# Fitting a helix to a greasy, acidic surface

How can a binder cover hydrophobic side chains without stranding the carboxylates that lie among them? Burying nonpolar surface is favorable, but taking water from a charged group is costly unless a polar partner replaces it. This site on a DUF4255 domain-containing protein from Bacteroidales poses that problem: F59, F134 and F142 share the surface with E35, D51, E55 and D128.

Target: MEEFNITEYVRKIQQSLKVTSGYEFCRISDPKAMEEVIQNSKRCDRFFALDDSQEGMIFQGDGGGWFEHRPVVIFLLGKLSKWPDMTGRERILNEMRSIYRKIVSRLIRDQEHVEALAYLADDSIPFDEIPGEFAGGTAGLFFTFTVDIPLNLEYNGADWQ

Starting minibinder: RSRRSRLRDLKDDRLFRVLVEFLFYAAKRDGDDDDDALRKVIDELRRRQPGNPPTERFLRERR

Predicted complex (target, then binder):
Amino acid sequence: MEEFNITEYVRKIQQSLKVTSGYEFCRISDPKAMEEVIQNSKRCDRFFALDDSQEGMIFQGDGGGWFEHRPVVIFLLGKLSKWPDMTGRERILNEMRSIYRKIVSRLIRDQEHVEALAYLADDSIPFDEIPGEFAGGTAGLFFTFTVDIPLNLEYNGADWQ
Amino acid sequence: RSRRSRLRDLKDDRLFRVLVEFLFYAAKRDGDDDDDALRKVIDELRRRQPGNPPTERFLRERR
């Protein structure tokens, strides 16, 4: 059985949602790296970014199984075509809010078929909009959800001395 | 506190950290020194709804 892979799952969402299939997918872990990717892209002005999170915890579920709990952060970003442009910013934000809701709809649908998402309904899916001061004609939002990846933690005495 | 509550705290703390990192980076890129950048981050967090536990914790630690 293949283990749940966060990057592959999120990339599948980006590729299969029609409106984002042309967005540039990237993995980033800090705002400077994100700005560099956005500023250096000549061919794309819409971005779907996955935060390369390095934190989580192992916990035991109510049925006794073990899981790795991990937050996932997704960014939905766009370049403004004019500078400054508050109307263009609002247009991009409305686009990304619509996409965020469609992704949430997919997560809710998938929670009944993907074990790592089984507990999604017990949690919120909060978002924040990137402030207009974020610079350089970029607008968008980021949101987070969690996965609970099933683990096999069977003790193997041969691993130990 | 329940196990689910502690798990939700991890997610909310991550979202908050990402927001603060963006705000601080933006201010510093625009030429603010650390003190001015921190002041701008605090001002923006106060404008948002400050009932959020990570936000209140952050603001309390700063004053």

The binder lays its first helix across the target's strands and reaches the target helix bearing P31 and E35, while its second helix contributes R48. Every structure and outcome here is a model's prediction, untested by experiment. Each variant is built on, and compared with, the best design so far, called the incumbent.

## The central strands and the flanking helix

K11N/D30Y is predicted to impair binding. In the starting design, the binder's K11 lies along target P126 and T144 to T146 and hydrogen-bonds to target S124, while the binder's D30 only grazes target E133. The model cannot place the variant reliably. Asparagine may be too short to replace lysine, but the two substitutions cannot be separated, and neither is kept.

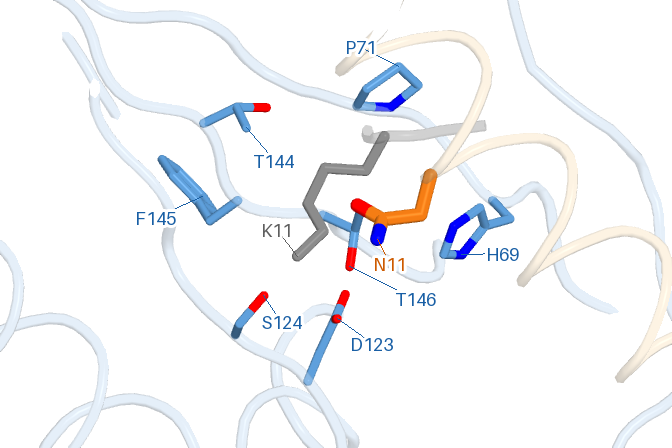
K11N, with the variant laid onto the earlier pose near target S124 and T144 to T146; in close-ups the old side chain is gray, the new one orange and target residues blue. The close-ups each come from a single predicted structure, whose polar contacts are dashed; only those that persist from model to model count as bonds in the text.

L15H comes out far ahead in the prediction. Leucine, in the binder's first helix, rests against target P126, F142 and T144. Histidine keeps these neighbors, adds target F127, and hydrogen-bonds to target D128 and T144, although the binder's R48 loses its salt bridge to D128. A ring that both covers surface and satisfies polar groups plausibly suits this mixed patch. The variant becomes the incumbent.

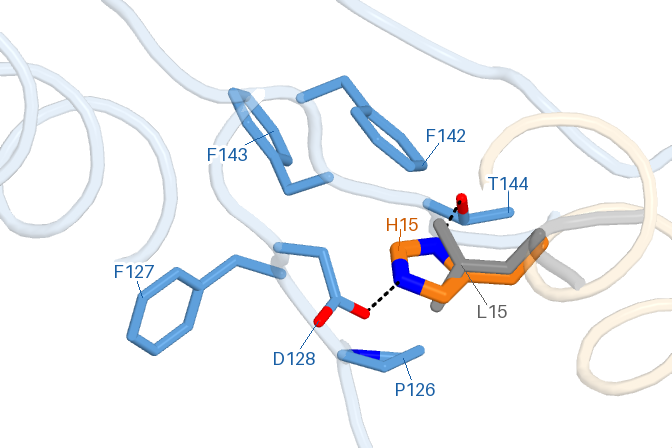
L15H beside target P126, F127, D128, F142 and T144.

F22L/Q49H is predicted to improve binding further. At binder position 22, leucine retains phenylalanine's contacts with target P31, M34, P131 and F134, and exchanges target F75 for F142. In a binder loop, H49 preserves glutamine's hydrogen bond to target D128 and also nestles against that residue, and the R48 salt bridge returns. Either substitution could be responsible, and both pass into the new incumbent.

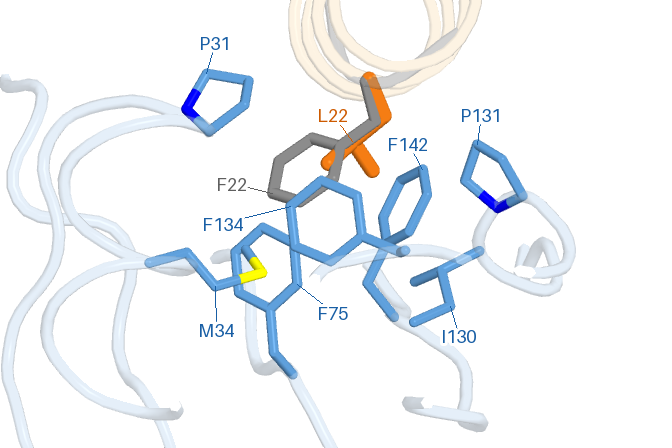
F22L among target P31, M34, F75, P131, F134 and F142.

## Toward the ends of the first helix

With L7R/L10F, the model finds binding much less likely. The binder's L7 lies on target M57, F59 and H69, and its L10 on target E55, G56, M57 and P71. In the variant, R7 instead forms a salt bridge with target D123, F10 finds no lasting partner, and the binder's R3 loses its hydrogen bond to the backbone of target Q60. This end of the helix appears to leave its seat.

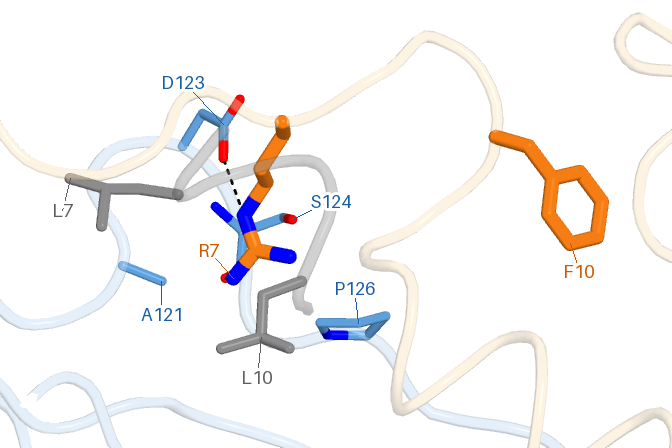
L7R/L10F, with the old binder laid onto the new pose, near target A121, D123, S124 and P126.

A26F/R29N falls far behind in the prediction. Near the other end of the helix, the binder's A26 sits against target P131, and its R29 pairs with target E35. Phenylalanine only brushes target P131 and E133, and the short, neutral asparagine hardly reaches E35. Crowding at 26, the lost salt bridge, or both may be to blame.

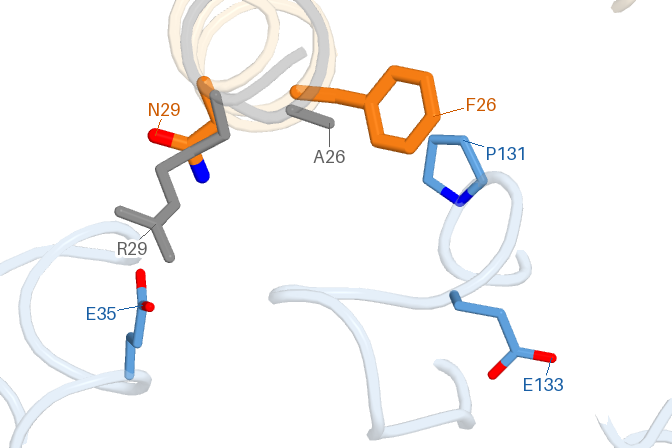
A26F/R29N near target E35, P131 and E133.

R14K/R29K leaves predicted binding about where it was. The binder's K14 retains arginine's salt bridge to target D51 and contact with P71, adding a hydrogen bond to target S53 and contact with V73. Its K29 still pairs with target E35. The extra contacts bring no evident gain, and the incumbent stays.

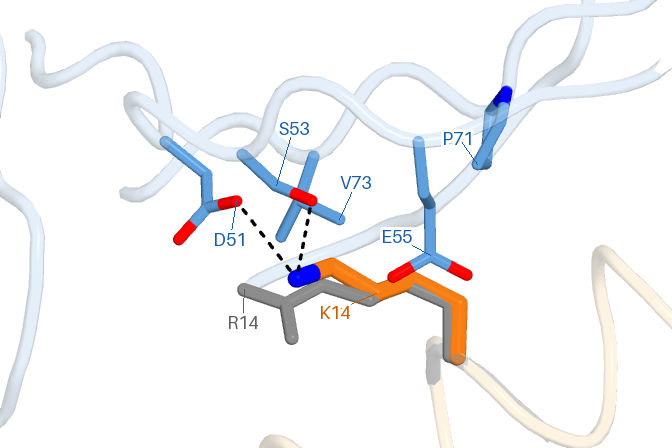
R14K among target D51, S53, E55, P71 and V73.

R29K alone also comes out level in the prediction. The salt bridge to target E35 survives, suggesting that either long, positive side chain serves here. The incumbent keeps its arginine.

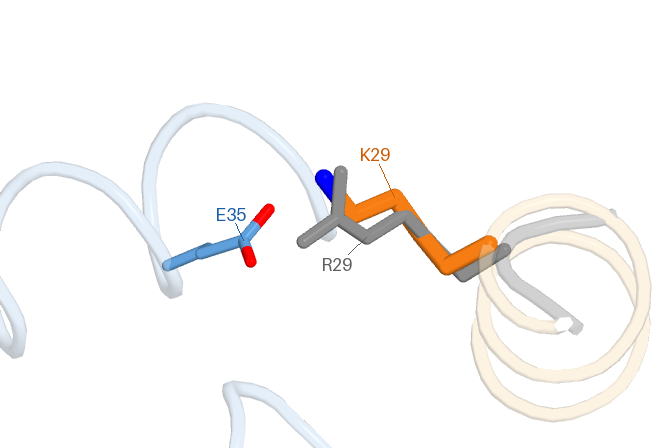
R29K beside target E35.

L7R alone makes no clear difference to predicted binding and is not adopted. Arginine gives up leucine's contact with target M57 but still lies against target F59 and H69, keeping the backbone hydrogen bond to H69. Its hydrocarbon stem can presumably stand in for leucine. The large setback of L7R/L10F therefore points to L10F, or to the combination.

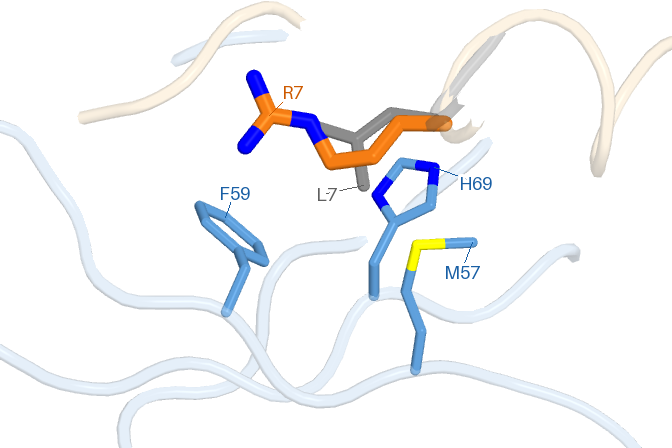
L7R beside target M57, F59 and H69.

## The middle of the interface

H15F is less likely to bind, by the model. Phenylalanine covers the same target residues as histidine, P126, F127, F142 and T144, and also presses against target D128. It cannot, however, make histidine's hydrogen bonds to D128 and T144. Since coverage is preserved, those bonds probably account for part of histidine's advantage.

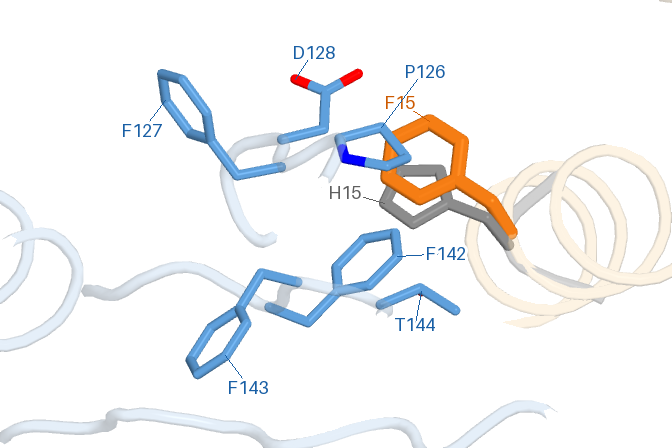
H15F beside target P126, F127, D128, F142 and T144.

D12F/E21D ties with the incumbent in the prediction and is set aside. The binder's D12 has no persistent partner, whereas F12 reaches target P126. At binder position 21, aspartate touches target P31 just as glutamate does. Added hydrophobic contact does not automatically help.

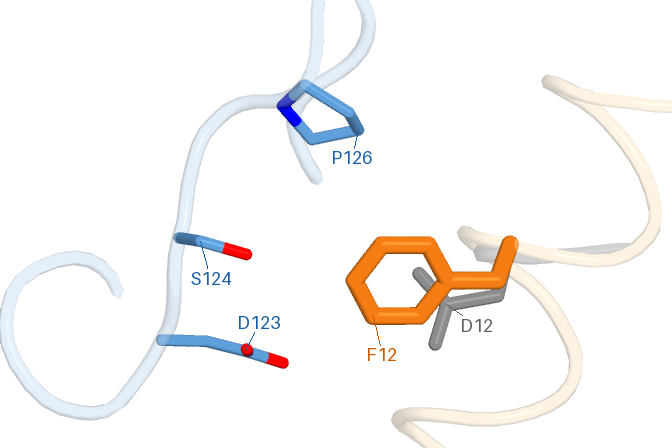
D12F near target D123, S124 and P126.

H15L, which restores the starting residue, is predicted to impair binding severely. The model finds no dependable arrangement for the complex, so there are no new contacts to read. Leucine lacks both the ring that meets target F127 and the nitrogens that bond to target D128 and T144. Histidine thus remains important after F22L/Q49H.

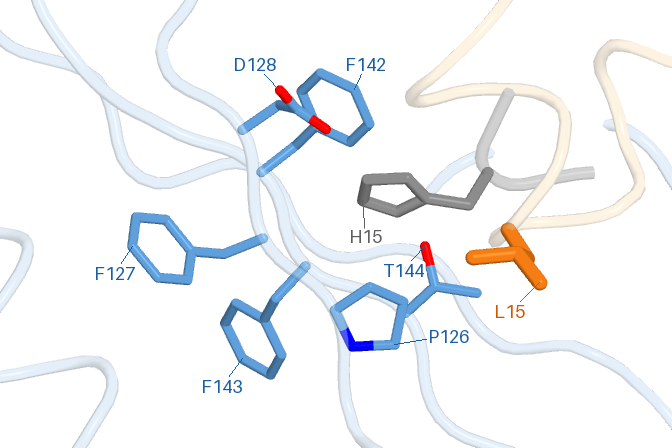
H15L, with the variant laid onto the earlier pose, near target F127, D128, F142 and T144.

L22R/A26Y comes out far behind in the prediction. The binder's L22 normally occupies the nonpolar patch of target P31, M34, P131, F134 and F142, with A26 against P131. The variant's placement is too uncertain to interpret. Burying a charge at 22 would be costly, and tyrosine may not fit at 26, but neither effect is isolated.

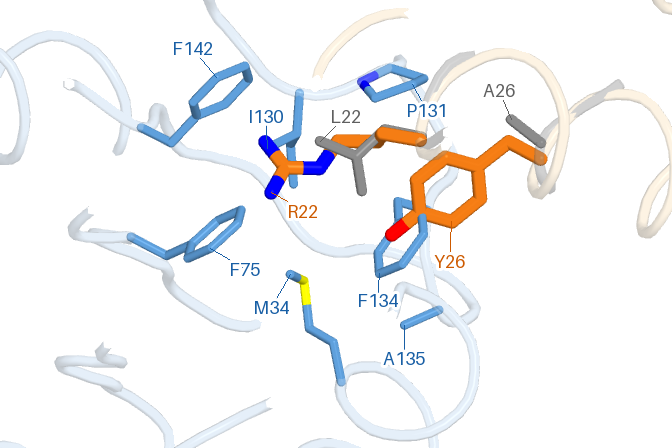
L22R/A26Y, with the variant laid onto the earlier pose, near target M34, P131, F134 and F142.

## Strand contacts and acidic neighbors

L7Y makes binding much less likely, by the model. Tyrosine still meets target F59 and H69 and gains a hydrogen bond to target D148, but the contact with target M57 and the backbone bond to H69 disappear, and the binder shifts. Arginine also loses M57 without harm, so the likelier problem is a rigid ring that cannot adapt as leucine and arginine do.

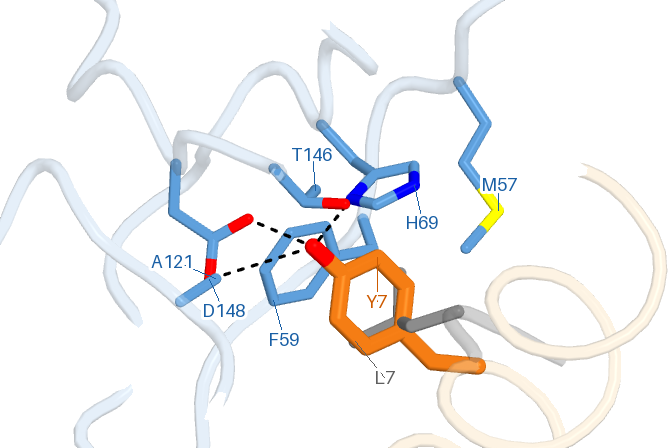
L7Y among target M57, F59, H69 and D148.

R14H has no appreciable effect on predicted binding and is not carried forward. Histidine loses arginine's salt bridge to target D51, keeps contact with target P71, and lies against target E55, to which it hydrogen-bonds. The D51 pairing seems replaceable, at least when another polar contact is available.

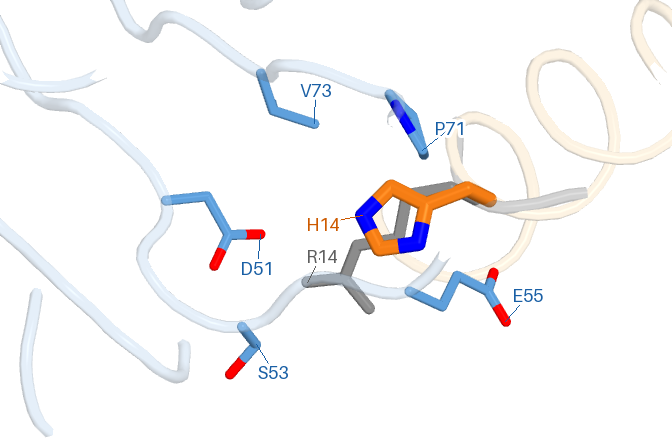
R14H among target D51, S53, E55 and P71.

L10A/R48L is predicted to impair binding greatly. At binder position 10, alanine only skims target M57 and H69, giving up leucine's fit against target E55, G56, M57 and P71. In the second helix, L48 makes no stable contact, so arginine's salt bridge to target D128 and hydrogen bond to the backbone of target E129 vanish. Either loss could matter.

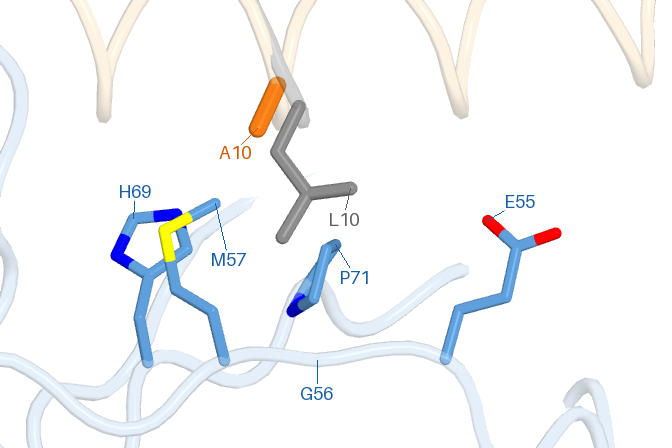
L10A near target E55, G56, M57 and P71.

L19E trails the incumbent by a wide margin in the prediction. The binder's L19 lies against target D128 and F142. Glutamate gives up that packing and places a negative charge near D128, while the binder's L22 and A26 lose contact with target P131. Repulsion, together with lost nonpolar cover, is the likely cause.

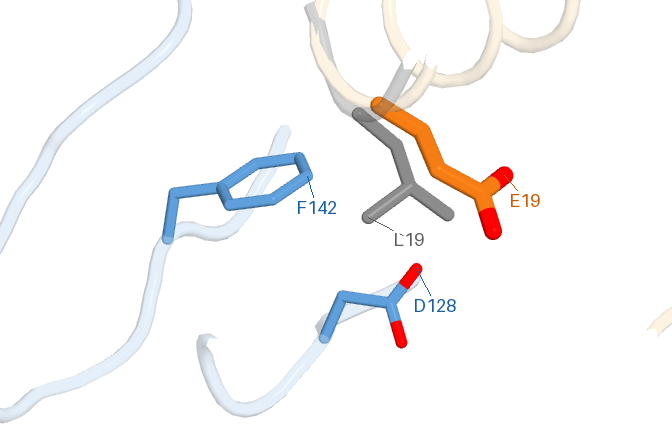
L19E beside target D128 and F142.

## What the site asks of a binder

The best design overall carries L15H/F22L/Q49H. It comes out far ahead of the start in the prediction, and its interface is modelled with confidence.

Final design: RSRRSRLRDLKDDRHFRVLVELLFYAAKRDGDDDDDALRKVIDELRRRHPGNPPTERFLRERR

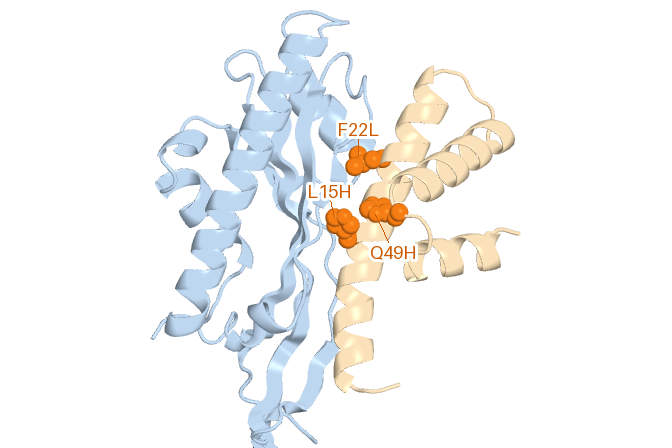
The whole final complex, with the target pale blue, the binder pale orange and side chains that differ from the start as orange spheres.

The predictions favor a helix with a largely nonpolar face and polar groups where it meets the target's acids. The clearest preference is histidine at binder position 15, covering target F142 while hydrogen-bonding to D128 and T144. Leucine at 19 is strongly favored over glutamate, and position 7 accepts flexible leucine or arginine against target F59 and H69.

Evidence from paired substitutions is less direct, but supports keeping the binder's L10, L22 and small A26 for packing, K11 along target S124 and T144 to T146, and R48 and H49 near target D128. Binder position 29 takes arginine or lysine opposite target E35, and position 14 tolerates arginine, lysine or histidine.

The predictions argue against a purely nonpolar side chain at 15, an acid at 19 and tyrosine at 7, and more tentatively against large rings at 10 or 26 and a charge at 22.